The target is the UPF0125 protein SALB1_3432 from an unclassified Salinisphaera.

Target sequence: MKQVDVVFALPGRCWRESVRIQAHATAAQVANASGLDAVCRAETGQAPSAYGVYGRKIGGEQVIADGQRLELYRPLTADPRERRRRRAGTDGAAPTA

Starting nanobody, numbered sequentially along the chain: EVQLVESGGGLVQPGGSLRLSCAASGRTSSLYFLGWFRQAPGQEREFVALIYWSSGRTDYSDSAKGRFTISRDNAKNTVYLQMNSLKPEDTGVYFCAALGPSPPGSMYWGQGTQVTVSS

Computed backbone of the complex, before any changes:
Amino acid sequence: MKQVDVVFALPGRCWRESVRIQAHATAAQVANASGLDAVCRAETGQAPSAYGVYGRKIGGEQVIADGQRLELYRPLTADPRERRRRRAGTDGAAPTA
Amino acid sequence: EVQLVESGGGLVQPGGSLRLSCAASGRTSSLYFLGWFRQAPGQEREFVALIYWSSGRTDYSDSAKGRFTISRDNAKNTVYLQMNSLKPEDTGVYFCAALGPSPPGSMYWGQGTQVTVSS
């Protein structure tokens, strides 16, 4: 068994769950078991766009180590302003900073 | 605090149907959604279906789409999972889950009800 923290954040809102799960569980299995995949779908209409550990994107099949924090990344297309920017934006649009 | 009590599990043949119930009590006025997860022996718990408390919008896992229907009765603070065309791979413990007031620790889980699909 391992203990993994799971976080999902939107602007101004954050959800955290702690999951005790079998040692071989992958990022996708941990996210699903935590219920935070369901929160992401509830809030945005879509599954998370990616998973991460320490700000690094990882594959859903990667095994998460005991004591790590799994991060669920919000879908880009669920934000109306992101969708408008993408539809209006063209080649060469600069990243925001 | 919210308490969730599942019922309706049992033994059913492949192709059969079951209806699960989840009665919610306590501070239910601020729930965001209520839903169902399941855990087969030797497997991790997985999402099945949810219903948003205020809007009634629903969402389903790929394995549940077309066979399962989540619904609610607000007068009884009860959520139902109608499961049709059941398969042996649907066997497991089905848990009711609810998302309550803002994080952390807002997810509530029931005790589970056993569903067994076998000849």
């Amino acid at each position: 068994m391992k203990q993994v923290d799971v976080v999902f954040a939107l602007p101004g809102r954050c959800w955290r769950e702690s999951v005790r799960i079998q040692a071989h569980a992958t990022a996708a299995q941990v996210a699903n078991a935590s219920g935070l995949d369901a929160v992401c779908r509830a809030e945005t209409g879509q599954a998370p766009s990616a998973y991460g550990v320490y700000g690094r994107k990882i594959g859903g099949e990667q095994v998460i180590a005991d004591g790590q924090r799994l991060e669920l990344y919000r879908p880009l297309t669920a934000d109306p302003r992101e969708r408008r920017r993408r539809r209006a934006g063209t080649d060469g649009a600069a990243p925001t900073a | 605090e919210v308490q969730l009590v599942e019922s309706g599990g049992g033994l059913v043949q492949p192709g059969g149907s079951l209806r699960l119930s989840c009665a919610a009590s306590g501070r239910t006025s601020s729930l965001y959604f209520l839903g169902w997860f399941r855990q087969a022996p030797g497997q991790e718990r997985e999402f099945v279906a949810l219903i948003y408390w205020s809007s009634g919008r629903t969402d389903y896992s790929d394995s549940a789409k077309g066979r399962f229907t989540i619904s609610r009765d607000n007068a009884k603070n009860t959520v139902y999972l109608q499961m049709n065309s059941l398969k042996p791979e649907d066997t497991g413990v089905y848990f009711c889950a609810a998302l309550g007031p803002s994080p952390p620790g807002s997810m509530y889980w029931g005790q589970g009800t056993q569903v067994t699909v076998s000849s």

Nothing here comes from a binding measurement; every structure and outcome is a prediction.

The first variant changes the nanobody's phenylalanine 33 to isoleucine in CDR1, arginine 57 to tyrosine in CDR2 and leucine 99 to histidine in CDR3. Predicted binding is weaker than for the starting design. Neither can be placed reliably on the target, so contacts offer no explanation.

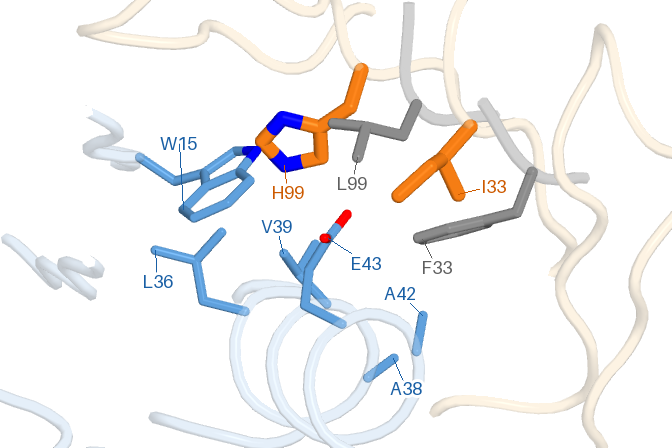
Leucine 99 to histidine and phenylalanine 33 to isoleucine, with old side chains gray, new ones orange and target residues, including Trp15, Val39 and Ala42, blue. Each close-up shows one of several predicted models, with close polar atoms joined by dashes; the discussion ignores those that don't recur across predictions.

Changing leucine 50 to asparagine in CDR2 of the starting design is predicted to diminish binding. A polar amide replaces a hydrophobic side chain of similar size, but the binding mode remains uncertain, and so does the cause.

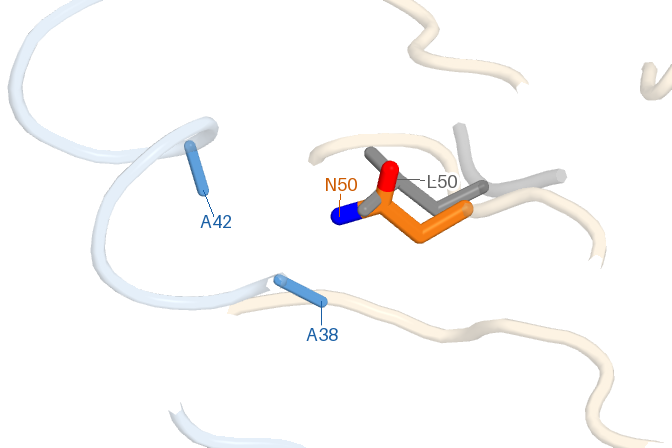
Leucine 50 to asparagine, beside target Ala38 and Ala42.

Again from the start, a variant combines tyrosine 32 to isoleucine in CDR1, tyrosine 52 to leucine in CDR2 and methionine 107 to leucine in CDR3. It is predicted to bind far better. A well-defined complex emerges, with Ile32 against target Glu43, Leu52 against target Ala42, and Leu107 against target Glu17, Gly35 and Val39. Compact aliphatic side chains plausibly suit the small residues of this mostly helical surface, although no single replacement can take the credit. All three are carried forward.

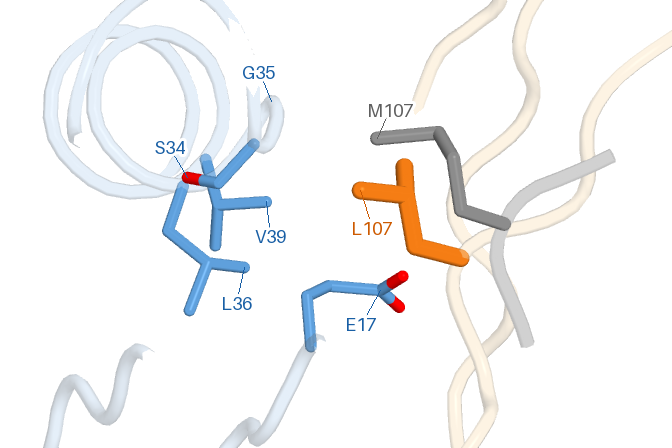
Methionine 107 to leucine, among target Glu17, Gly35 and Val39.

The next variant changes aspartate 59 to isoleucine in CDR2, with proline 103 to arginine and leucine 107 to lysine in CDR3. Predicted binding is far weaker than for the best design so far. Previously, Asp59 formed a salt bridge with target Arg41, Pro103 rested on target Cys14, and Leu107 met the target helix. Now no dependable complex forms in the model. Placing positive charges at two packing positions may be responsible, but the effects cannot be separated.

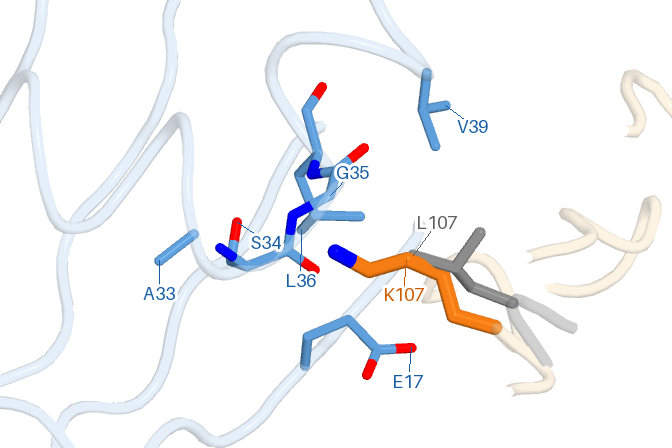
Leucine 107 to lysine, overlaid on the earlier design's pose near target Glu17, Gly35 and Val39.

Together, arginine 57 to valine, aspartate 59 to serine and leucine 107 to glycine are predicted to diminish binding sharply. Arg57 had hydrogen-bonded to the backbone of target Arg41 and Ala42, which a valine side chain cannot do. Serine lacks the charge for a salt bridge, and glycine has no side chain to pack. The nanobody's placement becomes uncertain, and the variant is dropped.

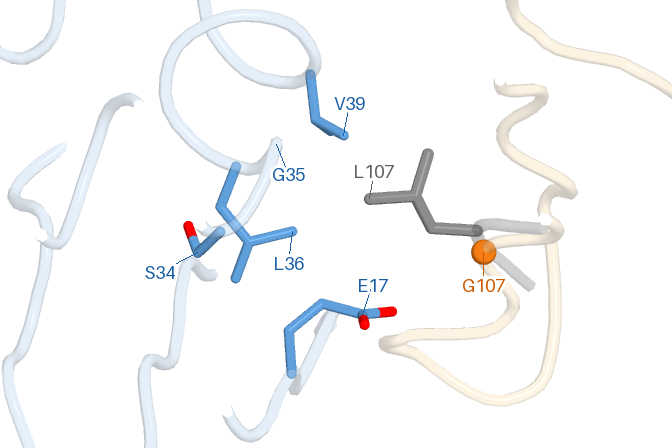
Leucine 107 to glycine, overlaid on the earlier design's pose beside target Glu17, Gly35 and Val39.

With only leucine 107 to valine, the nanobody is predicted to bind far worse. This conservative replacement is enough to leave the complex unresolved. Valine is hydrophobic too, but it is shorter and branches nearer the backbone, so it may fail to span target Glu17, Gly35 and Val39. Leu107 stays.

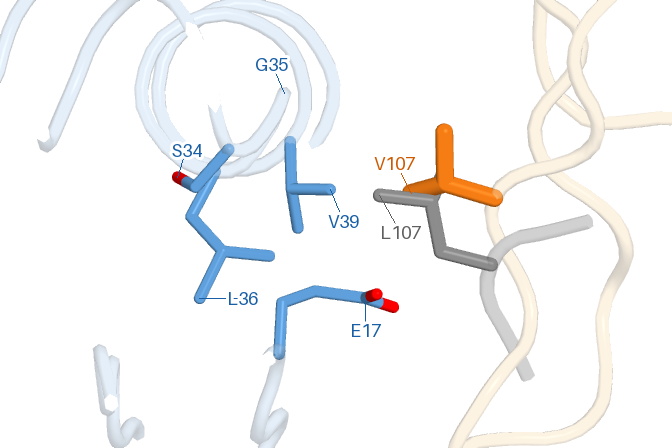
Leucine 107 to valine, with target Glu17, Gly35 and Val39.

Changing leucine 99 to alanine in CDR3 is predicted to boost binding greatly. Leu99 lay against target Trp15 and Val39, whereas Ala99 only grazes Val39. Meanwhile, the nanobody's Ile32 gains contact with Trp15. The smaller residue probably lets its neighbors settle around the tryptophan, a reminder that a side chain can touch the target and still be in the way. Ala99 is kept.

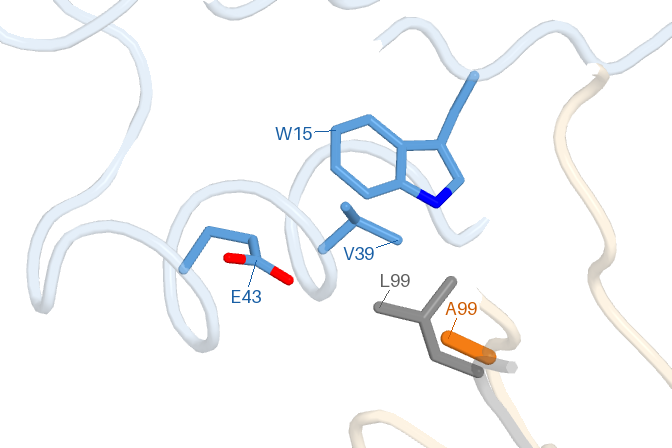
Leucine 99 to alanine, near target Trp15, Val39 and Glu43.

Three adjacent CDR3 replacements follow: glycine 100 to serine, proline 101 to isoleucine and serine 102 to valine. Predicted binding is much weaker. The backbone of Gly100 had hydrogen-bonded to target Trp15, which Ser100 merely brushes. Ser102 had touched the same tryptophan and hydrogen-bonded to the backbone of target Cys14, while Val102 makes no lasting contact. Neither residue at position 101 engages the target steadily. Although the nanobody's Ala99 gains packing with Trp15, the lost hydrogen bonds or an altered loop shape may outweigh it, and the variant is set aside.

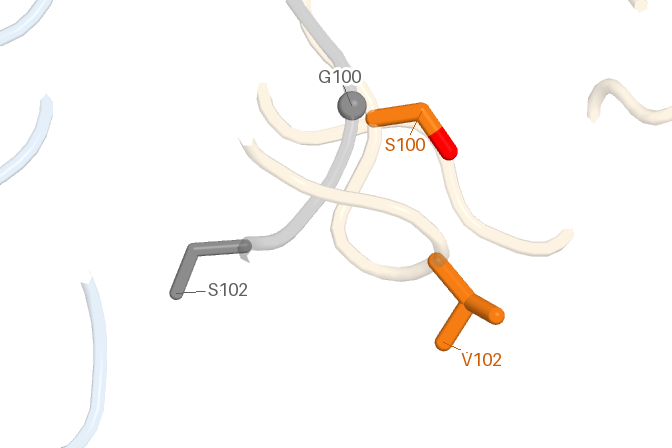
Serine 102 to valine and glycine 100 to serine, with the old binder overlaid on the new pose and no target residue close enough to draw.

With glycine 105 to proline in CDR3, predicted binding is stronger. Glycine only skimmed the target from Cys14 to Glu17, whereas proline sits against target Arg13 and Trp15. Its ring adds nonpolar surface and may stiffen the loop in a useful shape. Elsewhere in the nanobody, Ala99 now meets target Trp15, and the backbone of framework Gly42 hydrogen-bonds to target Gln22. Pro105 joins the best design so far.

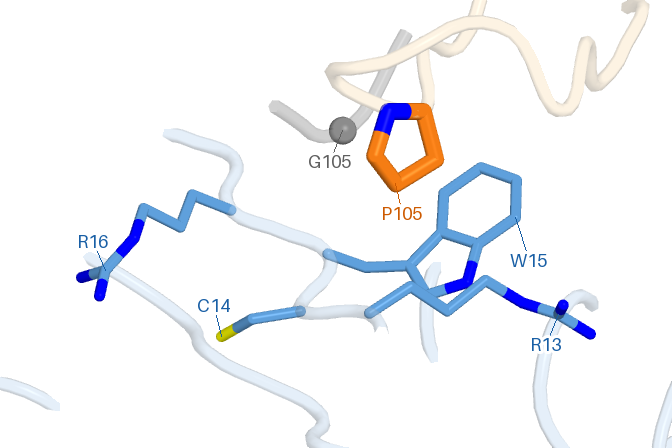
Glycine 105 to proline, alongside target Arg13, Cys14, Trp15 and Arg16.

A variant carrying leucine 107 to tyrosine is predicted to bind much worse. Leucine's fit against target Glu17, Gly35 and Val39 gives way to a complex that cannot be modelled with confidence. The aromatic ring may be too bulky, which, taken with the valine result, suggests a site selective for shape. Leucine is retained.

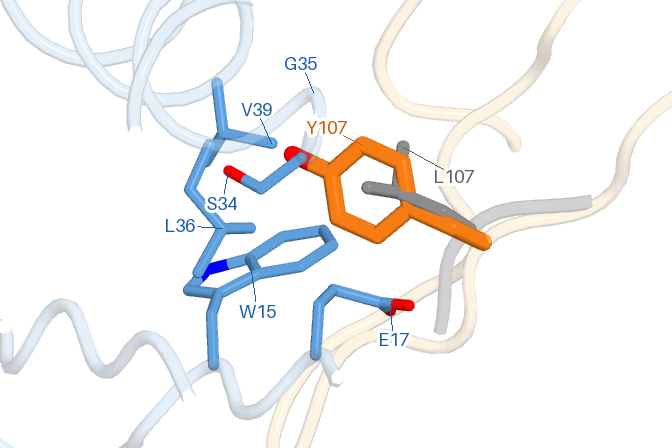
Leucine 107 to tyrosine, overlaid on the earlier design's pose among target Trp15, Glu17, Gly35 and Val39.

Changing alanine 99 to leucine, now with Pro105 present, is predicted to diminish binding greatly. Position 99 trades contact with target Trp15 for target Val39, and the nanobody's Ile32 also loses Trp15. This supports the inference that bulk here disrupts packing around the tryptophan, and alanine stays.

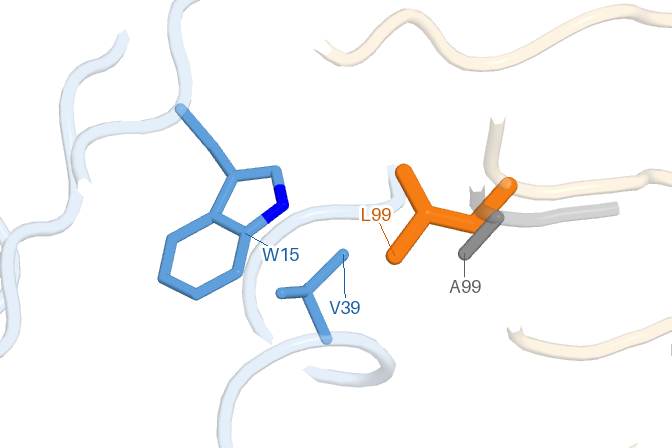
Alanine 99 to leucine, beside target Trp15 and Val39.

After phenylalanine 33 to tyrosine in CDR1, predicted binding is weaker. Both rings rest on target Ala38, Val39 and Ala42, so the local contacts do not explain the difference. The added hydroxyl may suit this nonpolar patch poorly, and the hydrogen bond between nanobody Gly42 and target Gln22 disappears. Phe33 remains.

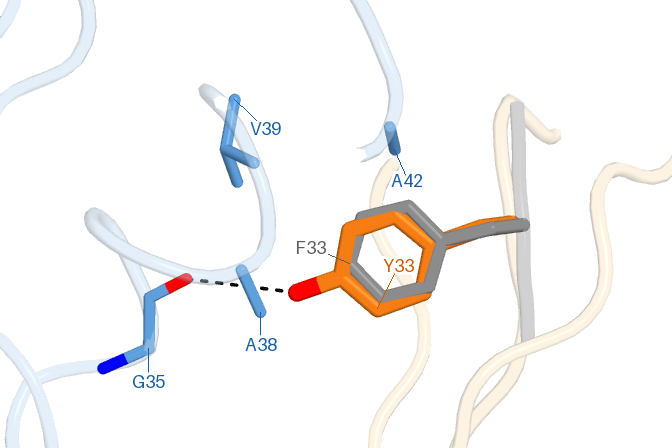
Phenylalanine 33 to tyrosine, with target Gly35, Ala38, Val39 and Ala42.

Changing leucine 52 to lysine in CDR2 leaves predicted binding about the same. Lysine preserves the packing against target Ala42, presumably through its hydrocarbon stem, and adds a hydrogen bond to that residue's backbone. The cost of drawing its charged tip away from water may cancel the gain. The best design so far keeps leucine.

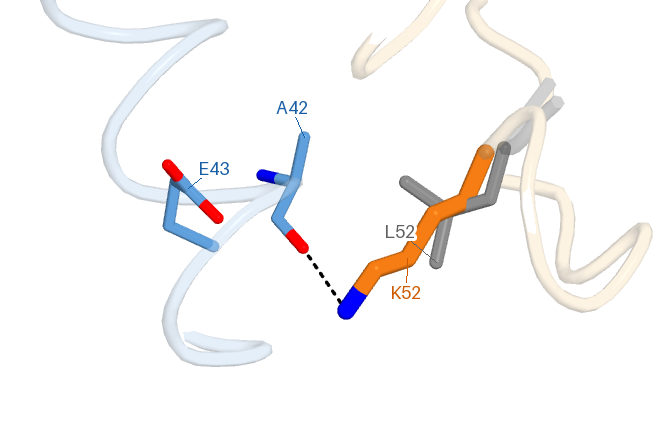
Leucine 52 to lysine, near target Ala42 and Glu43.

Combining leucine 31 to isoleucine and isoleucine 32 to lysine in CDR1 with leucine 52 to proline in CDR2 gives a variant predicted to bind worse. Position 31 has no stable target contact either way. Lys32 gives up isoleucine's packing with target Trp15 and Glu43 and lies near target Arg13, where like charges probably repel. Pro52 loses target Ala42.

Other nanobody contacts shift too. Phe33 and Phe37 lose target Ala38, and Arg57 loses its hydrogen bond to target Arg41, while Phe33 gains target Glu43 and Pro105 gains target Cys14. The blame cannot be assigned to one replacement, and none is kept.

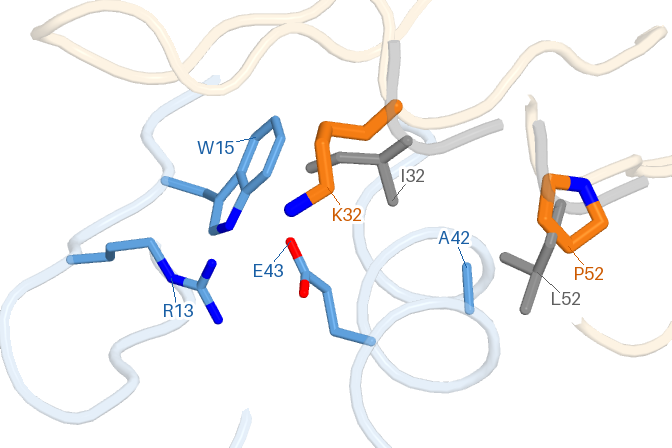
Isoleucine 32 to lysine and leucine 52 to proline, with target Arg13, Trp15, Ala42 and Glu43.

Predicted binding is essentially unchanged by aspartate 59 to tryptophan in CDR2. The salt bridge to target Arg41 gives way to glancing contacts with target Arg41, Ala42 and Gly45. Framework residues Phe37, Gly42 and Phe47 also lose contacts with target Ala38, Gln22 and Arg41, respectively. These losses do not explain the neutral outcome, but the salt bridge appears dispensable. With nothing gained, Asp59 stays.

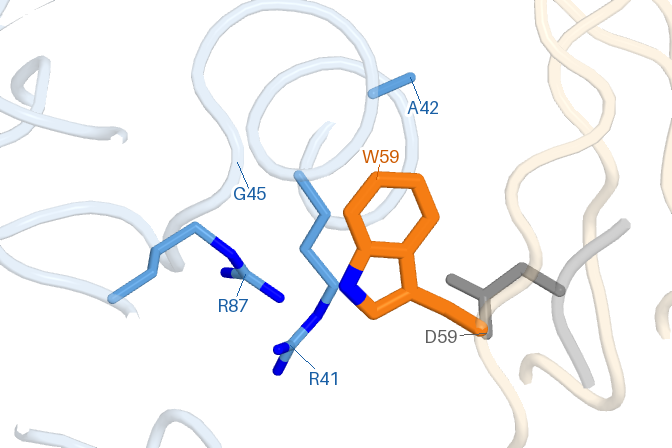
Aspartate 59 to tryptophan, near target Arg41, Ala42, Gly45 and Arg87.

Changing serine 106 to glutamate in CDR3 is predicted to diminish binding. Serine lightly touched target Trp15 and Glu17, while glutamate keeps only a faint contact with Trp15. Repulsion from Glu17 is a possible cause, though such marginal contacts cannot establish it. Serine is retained.

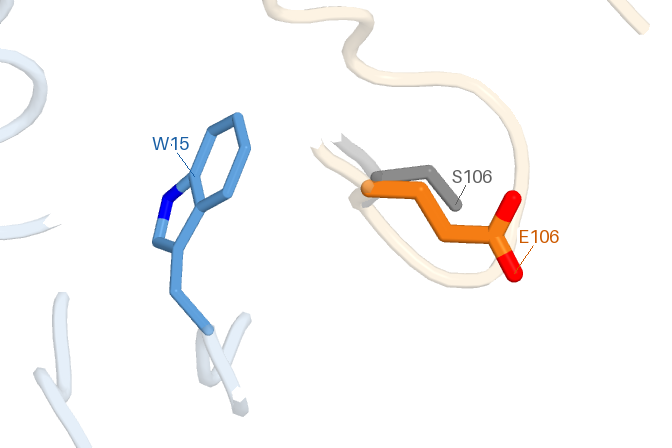
Serine 106 to glutamate, beside target Trp15.

The best design overall carries tyrosine 32 to isoleucine, tyrosine 52 to leucine, leucine 99 to alanine, glycine 105 to proline and methionine 107 to leucine. It is predicted to bind far better than the start, with a confidently modelled interface.

Final sequence: EVQLVESGGGLVQPGGSLRLSCAASGRTSSLIFLGWFRQAPGQEREFVALILWSSGRTDYSDSAKGRFTISRDNAKNTVYLQMNSLKPEDTGVYFCAAAGPSPPPSLYWGQGTQVTVSS

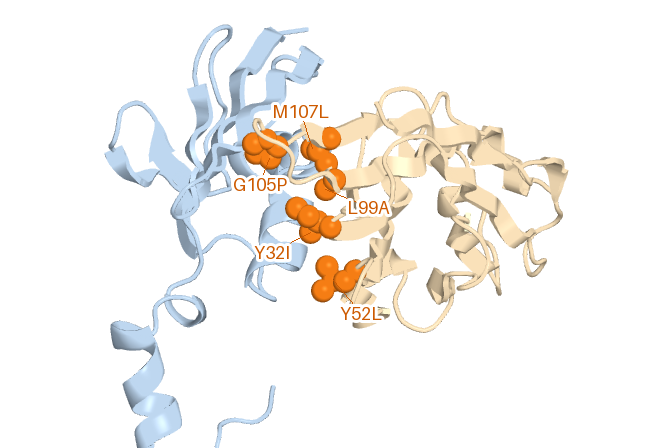
The whole final complex, with the target pale blue, the nanobody pale orange and side chains that differ from the start as orange spheres.

For this target, the predictions favor closely fitted nonpolar side chains on two neighboring surfaces. Along the target helix bearing Gly35, Ala38, Val39 and Ala42, they favor leucine at nanobody position 107 and phenylalanine at 33, accompanied by Leu50 and by leucine or lysine at 52. Around target Trp15, they favor proline at 105 and a small alanine at 99, which seems to let Ile32 reach the ring.

The nanobody's Arg57 adds hydrogen bonds to the target backbone, while position 59 accepts either aspartate or tryptophan. Framework residues Phe37, Gly42, Glu44, Arg45, Phe47 and Trp109 extend the modelled interface, though their individual importance is untested.

The predictions argue against valine or tyrosine at 107, leucine at 99, tyrosine at 33 and glutamate at 106. Less directly, because the evidence comes from combined replacements, they also disfavor a positive charge at 32 and changes that remove the hydrogen bonds made by the nanobody's Gly100 and Ser102.